Nanobody substitutions against Blattabacterium ferrous iron transport protein A

Target, ferrous iron transport protein A from Blattabacterium: MNLSNLKKGEKGIIKGYKNDNFPIKLLELGILPGVKFEILFVSIFYDPLCISYDQSCLALRKKEAENIIIEPI

Starting nanobody, numbered sequentially along the chain: QVQLQESGGGLVQAGGSLRLSCATSTHLSDIDIMAWFRQAPGKEREFVAVLFIKEGYIDYANSVKNRFTISRDNAKNTVYLQMNSLKPEDTAVYYCAAWGEDSDGGVDVFKANWGQGTQVTVSS

A model of the two together, with the target as the first chain:
């Protein structure tokens, strides 16, 4: 299950990244295994979407969200 | 990096109205998402309203639905938050935020750019 599968208001935990190859940019932004997040809002085309985690807000393109492996809460 | 300036805050009686403005340093057409957040003392910053600039899509937090309206004026590079039927629990510092100032070609993630905030105080 990846980050793009969740809808507004749904929560999850970051589990990993596609091919176990986390981009350094995501790690620097605090997107790490074990981090809890919430979907704040999503466009009508589901691209981009915005998440809240650790008092930060991050907008992602759908193609990048598809690479982020999550477990829903 | 886009710069944001909020204005329009103040003291208002419960049931009253205020309009907040967020002026941007760039054309709104260069921005993907504009949003309003608020933070009351001792609380976490919470989402209020969002405008997806290119799609024209708008969404609100449930606590402000039907009372607050987000809008824009492209000629002034400004986004607004019209706040009606204000309640004491709406008391907070209100922030505007913007995402996505460059093309889709190279950047798949963006951090929010934040304004400095404007205080709204609603007395009973």
């Amino acid at each position: 299950m990846n980050l793009s599968n969740l809808k507004k208001g749904e929560k999850g935990i970051i589990k990993g990244y596609k091919n176990d190859n986390f981009p350094i940019k995501l790690l620097e932004l605090g997107i790490l295994p074990g981090v809890k997040f919430e979907i704040l809002f999503v466009s009508i085309f589901y691209d981009p979407l915005c998440i809240s985690y650790d008092q930060s807000c991050l907008a992602l393109r759908k193609k990048e969200a598809e690479n982020i492996i999550i477990e829903p809460i | 990096q886009v710069q944001l300036q909020e204005s329009g805050g103040g003291l208002v009686q419960a049931g009253g109205s205020l309009r907040l403005s967020c002026a941007t340093s760039t054309h709104l057409s260069d921005i993907d998402i504009m949003a309003w957040f608020r933070q009351a003392p001792g609380k976490e910053r919470e989402f209020v309203a969002v405008l997806f600039i290119k799609e024209g899509y708008i969404d609100y937090a449930n606590s402000v639905k039907n009372r607050f309206t987000i809008s824009r004026d492209n000629a002034k590079n400004t986004v607004y938050l019209q706040m009606n039927s204000l309640k004491p629990e709406d008391t907070a510092v209100y922030y505007c935020a913007a995402w996505g100032e460059d093309s889709d070609g190279g950047v798949d993630v963006f951090k929010a750019n934040w304004g400095q905030g404007t205080q709204v105080t609603v007395s009973s």

All structures and outcomes described here were predicted computationally, not measured.

The first mutant, I33V+D59M, was predicted to be strongly deleterious. Ile33 in CDR1 had rested against target Phe41 and Pro48, and Asp59 in CDR2 had formed a salt bridge with target Lys8. Valine is shorter and methionine uncharged, so either could have mattered, but no reliable binding mode emerged. The starting design remained the current lead.

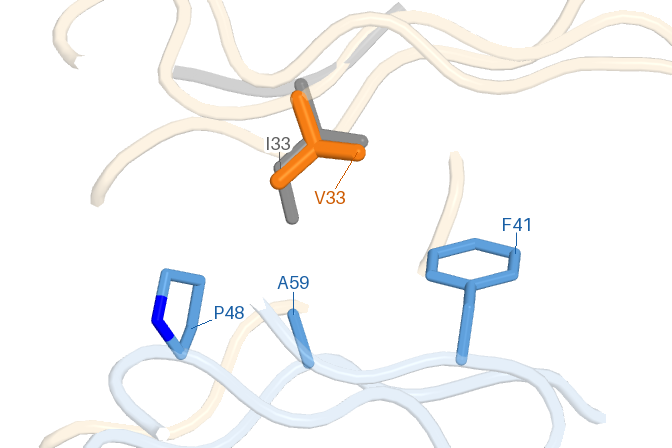
I33V near target Phe41 and Pro48, with the old side chain gray, the new one orange and target residues blue. Only one of the repeated predictions is pictured each time, with dashes for its possible hydrogen bonds; only those that persist from model to model count as bonds in the text.

V109I, in CDR3, came out ahead in the prediction and became the current lead. Isoleucine kept valine's contacts with target Lys25, Leu58 and Leu60, though not Leu26. Elsewhere, binder Glu101 and Asp102 gained salt bridges to target Arg61 and Lys25, and the backbone at Asp104 gained a hydrogen bond to Lys25. The extra methylene may have settled the loop differently on this leucine-rich patch.

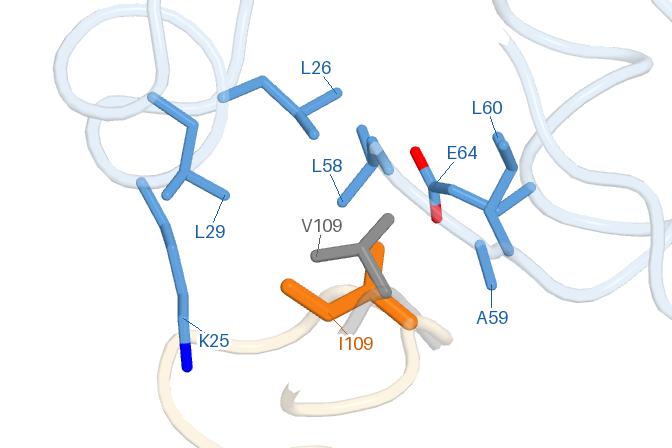
V109I among target Lys25, Leu26, Leu58 and Leu60.

V50L+D59T+G105N+V107L fell far behind in the prediction. The mutant could not be placed reliably on the target. It removed the CDR2 charge paired with target Lys8 and enlarged both Val50, against target Phe41, and Val107 in CDR3, against target Pro23, Lys25, Leu26 and Glu64. Gly105 had only grazed the target. No single cause could be identified.

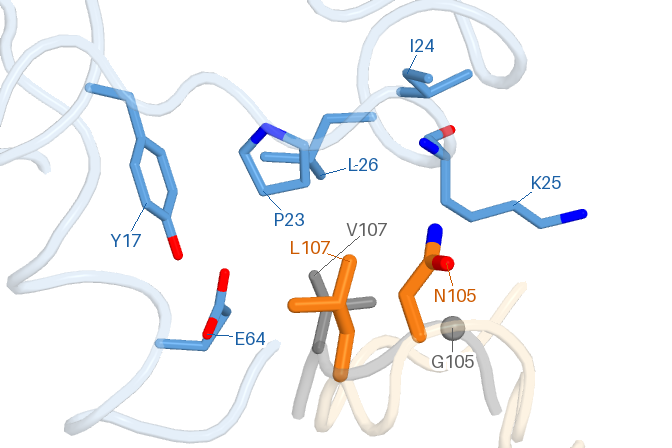
V107L and G105N near target Pro23, Lys25, Leu26 and Glu64.

F52L alone was predicted to be highly deleterious. The CDR2 phenylalanine had covered target Phe41, Val42, Ser43 and Pro48, and the leucine mutant gave no dependable complex. With the surrounding binder residues unchanged, the smaller side chain probably left too much of that surface uncovered.

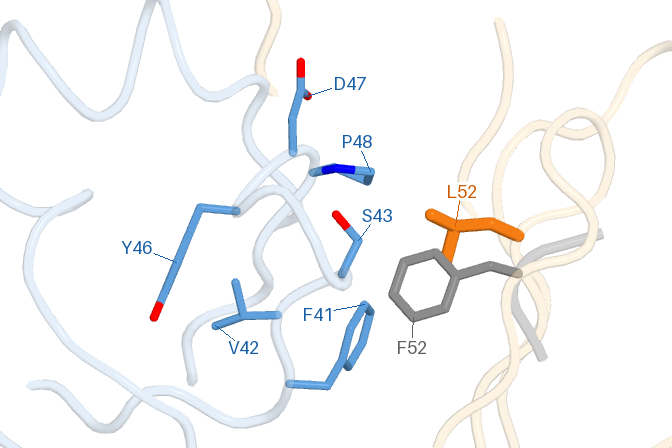
F52L beside target Phe41, Val42, Ser43 and Pro48.

The prediction put F52E+E55S+G105S+F110L far behind the current lead. In CDR2, Glu52 hydrogen-bonded to target Ser43 but gave up the ring's hydrophobic contacts, while Ser55 no longer reached target Ser43 or Phe45. In CDR3, Ser105 stayed peripheral, and Leu110 kept the backbone hydrogen bond to target Ala59 but lost Leu60. Reduced nonpolar packing was a plausible cause.

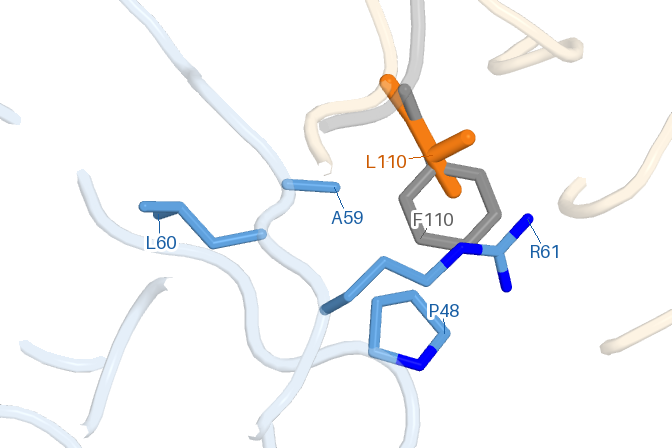
F110L beside target Pro48, Ala59, Leu60 and Arg61.

Y57W, in CDR2, was also predicted to be strongly deleterious. The indole added target Val42 to tyrosine's contacts with Ser43 and Ile44, while the backbone hydrogen bond between binder Asp104 and target Lys25 disappeared. These changes did not readily explain so large a setback.

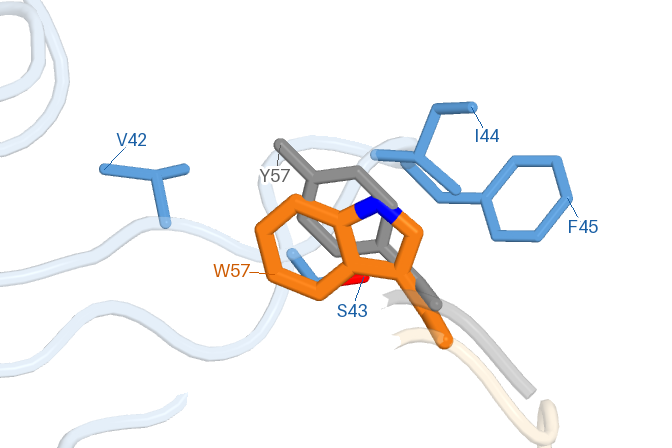
Y57W along target Val42, Ser43 and Ile44.

D102K+G106N, both in CDR3, came out behind in the prediction. Neither new side chain held a contact. Lys102 put a positive charge where aspartate had paired with target Lys25, and the bridge from binder Glu101 to target Arg61 also went. The charge reversal was a likely contributor, though replacing the flexible Gly106, near target Glu64, could also have mattered.

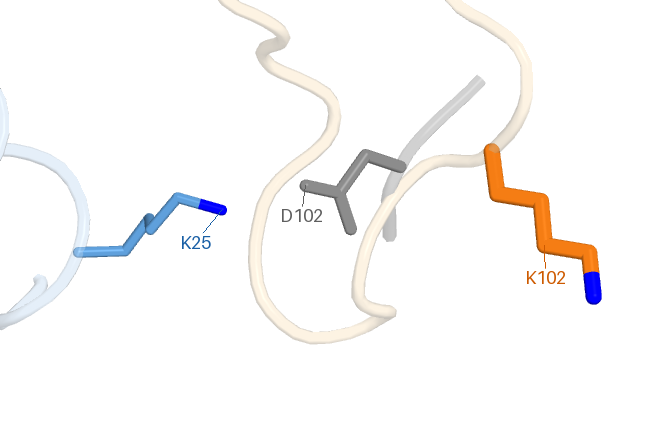
D102K near target Lys25.

Y57W+W99F+A112V was predicted to be neutral and was not carried forward. In CDR3, Phe99 reached target Cys50 and Cys57 as well as Ala59, and Val112 brushed Cys57. Trp57 again added target Val42, but binder Phe52 lost that contact. The CDR3 substitutions apparently offset the cost of the tryptophan.

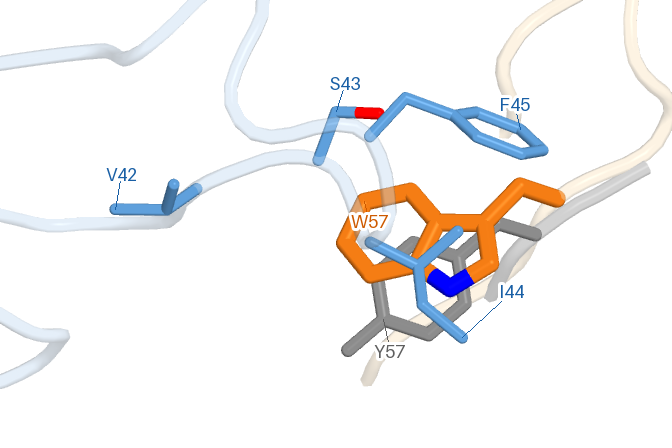
Y57W with target Val42, Ser43, Ile44 and Phe45.

W99F+K111L was predicted to be beneficial and became the current lead. Trp99 had touched only target Ala59, whereas the smaller phenyl ring also met Phe41, Cys50 and Cys57. Further along CDR3, Leu111 lay against target Leu29, replacing a lysine with no persistent partner. Both suited these nonpolar surfaces, though their contributions could not be separated.

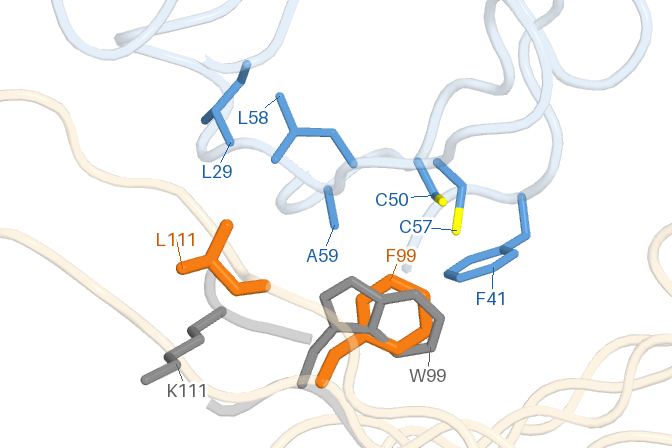
W99F and K111L with target Leu29, Phe41, Cys50, Cys57 and Ala59.

On this new background, Y57W came out behind in the prediction. Tryptophan gained target Val42, while binder Phe52 lost it and binder Ile33 lost target Phe41. This suggested that the large rings at 52 and 57 competed for space.

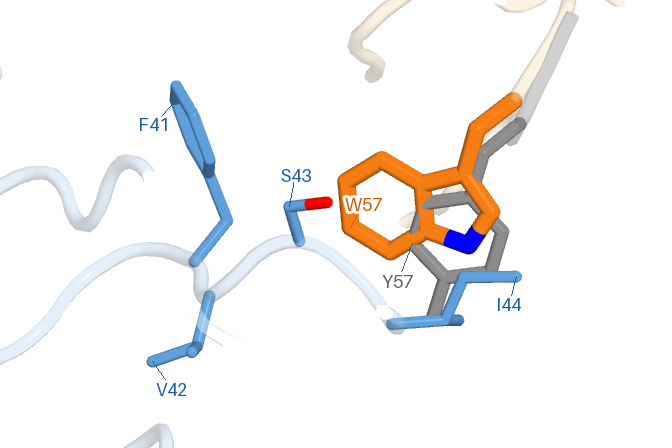
Y57W near target Phe41, Val42, Ser43 and Ile44.

The prediction placed F52L+Y57W+G105S ahead, making it the current lead. Leu52 retained only target Pro48, while Trp57 spread over target Phe41, Val42 and Ser43, the surface that Phe52 had covered. In CDR3, Ser105 gained a contact with target Lys25. F52L and Y57W had each been deleterious alone, so the smaller residue probably made room for the larger, although the serine may also have helped.

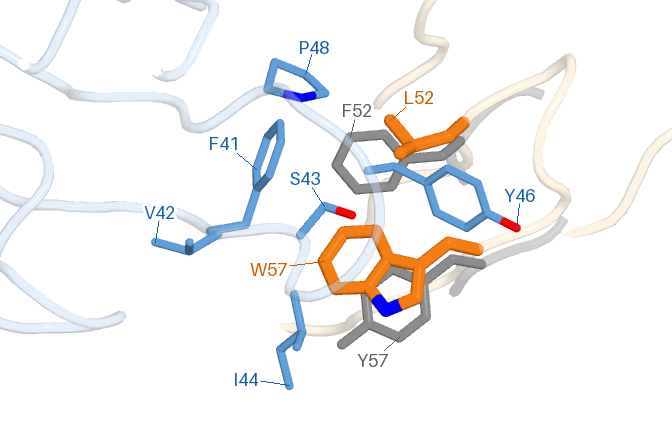
Y57W and F52L beside target Phe41, Val42, Ser43 and Pro48.

S105Y+I109Y was predicted to be severely deleterious. Tyr105 lost serine's contact with target Lys25. Tyr109 reached target Lys25 and Leu29 but left Leu60, and neighboring binder Asp108 lost its backbone hydrogen bond to target Arg61. The bulky rings may have displaced this stretch of CDR3.

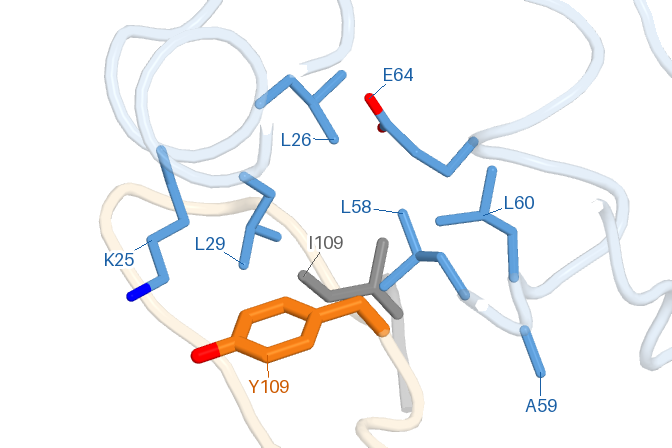
I109Y among target Lys25, Leu29, Leu58 and Leu60.

I33Q+L52Q+I109Y+F110L trailed far behind in the prediction. No trustworthy complex was obtained, leaving the cause uncertain. The glutamines replaced nonpolar CDR1 and CDR2 side chains that had rested on target Pro48, while the CDR3 substitutions altered the packing on target Leu58 through Arg61.

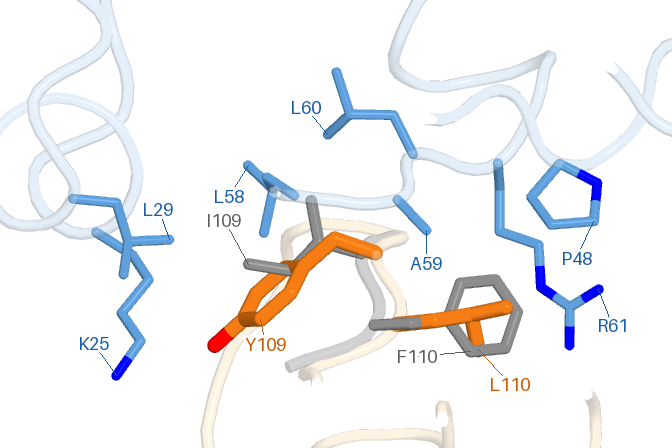
I109Y and F110L near target Pro48, Leu58, Ala59, Leu60 and Arg61.

K54E+G100L+G106D+A112V came out ahead in the prediction and was adopted as the current lead. Glu54 in CDR2 and Leu100 in CDR3 made no lasting contact, and Asp106 only skimmed target Glu64. Val112 added nonpolar packing on target Cys57, which alanine had not reached, and binder Ile109 regained target Lys25. Replacing the glycines might also have stiffened the loop, but no substitution could be credited individually.

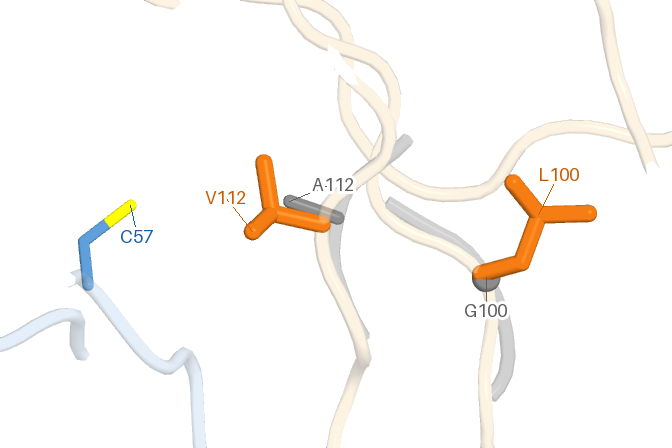
A112V and G100L with target Cys57.

I109M+F110W was predicted to be deleterious. Met109 exchanged target Leu60 for Leu29, and Trp110 merely reproduced phenylalanine's contacts. The salt bridge from binder Asp102 to target Lys25 and the backbone hydrogen bond from binder Asp108 to target Glu64 were lost, suggesting that the longer side chains disturbed CDR3.

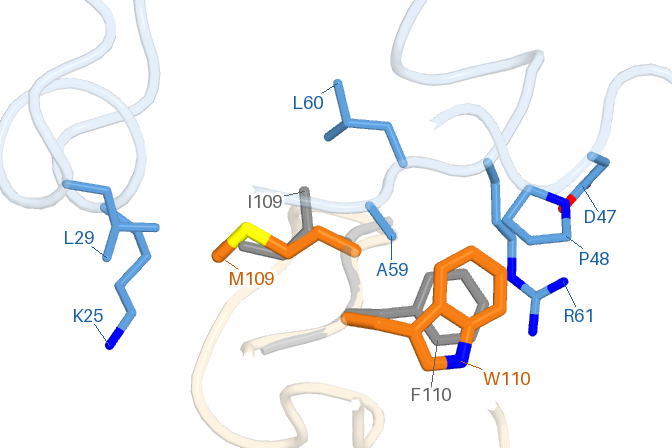
F110W and I109M near target Leu29, Pro48, Ala59 and Leu60.

A large setback was predicted for I33F+E55M+F99L+L111Y. Phe33 added target Phe41 in CDR1, but binder Leu52 lost target Pro48, and Met55 simply kept target Phe45. In CDR3, Leu99 left target Cys50 and Cys57 and hardly reached Ala59, while Tyr111 lost target Leu29. The depleted CDR3 packing probably contributed.

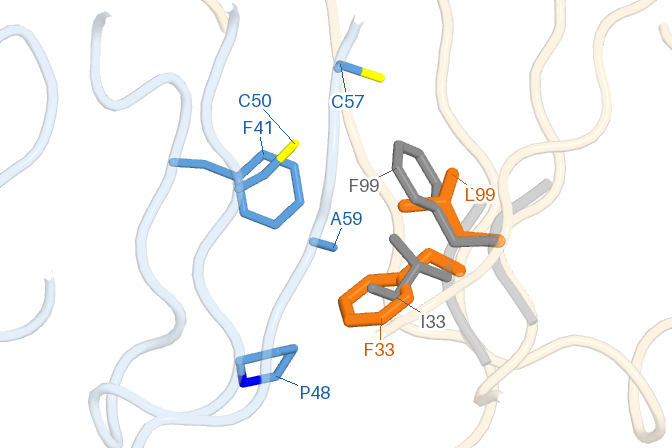
I33F and F99L with target Phe41, Pro48, Cys50, Cys57 and Ala59.

V50Y+L111W came out far behind in the prediction. Tyr50 still touched target Phe41, but binder Trp57 lost target Phe41 and Val42, and binder Glu55 lost target Phe45. Trp111 kept target Leu29 and added Lys25. Crowding of CDR2 by the tyrosine was a reasonable explanation, though the tryptophan could not be excluded.

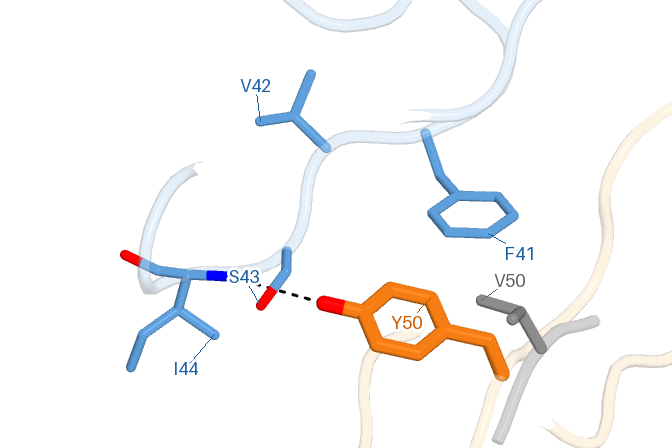
V50Y near target Phe41, Val42, Ser43 and Ile44.

The double reversion L52F+I109V was predicted to be deleterious. Phe52 recovered target Phe41 and Ser43 as binder Trp57 lost Phe41, again consistent with competition between the rings. The shorter Val109 lost target Lys25. A new salt bridge between binder Asp108 and target Lys63 did not make up the difference.

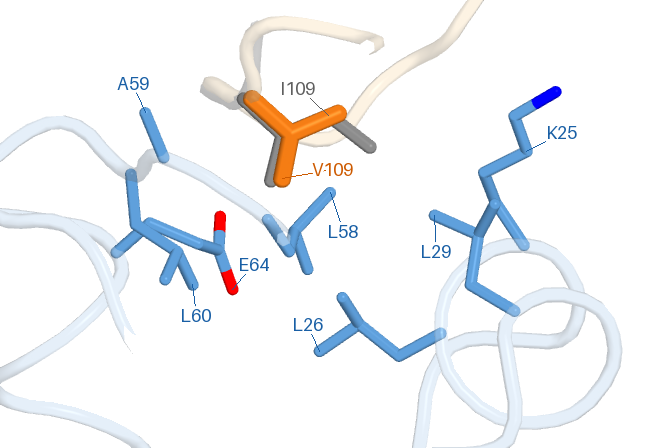
I109V among target Lys25, Leu58 and Leu60.

The best design overall carried F52L+K54E+Y57W+W99F+G100L+G105S+G106D+V109I+K111L+A112V and came out far ahead of the start, with a confidently predicted interface.

Its sequence: QVQLQESGGGLVQAGGSLRLSCATSTHLSDIDIMAWFRQAPGKEREFVAVLLIEEGWIDYANSVKNRFTISRDNAKNTVYLQMNSLKPEDTAVYYCAAFLEDSDSDVDIFLVNWGQGTQVTVSS

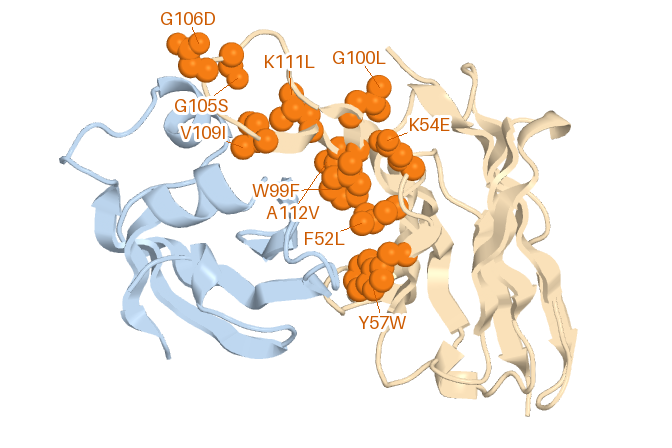
The whole final complex, with the target pale blue, the binder pale orange and side chains that differ from the start as orange spheres.

Overall, the predictions favored closely fitted nonpolar side chains on two target surfaces. Around target Phe41 through Ile44 and Pro48, they favored binder Ile33, a compact Val50 and one large ring shared between positions 52 and 57, best as Leu52 with Trp57. Along target Cys57 through Arg61, they favored Phe99, Ile109, Phe110 and Val112 in CDR3, with Leu111 on nearby target Leu29 and backbone hydrogen bonds from binder 108 and 110 to target Arg61 and Ala59. Acidic binder residues at 59, 101 and 102 complemented target Lys8, Arg61 and Lys25.

The predictions disfavored mutants that removed the charge at binder 59 or 102, put polar residues at 52, enlarged 50, or placed large aromatics at 109 or 111. Those substitutions were tested only in combinations, so each warning is tentative. Positions 52 and 57 were best changed together, and an added contact was often no gain when a neighboring residue lost its own.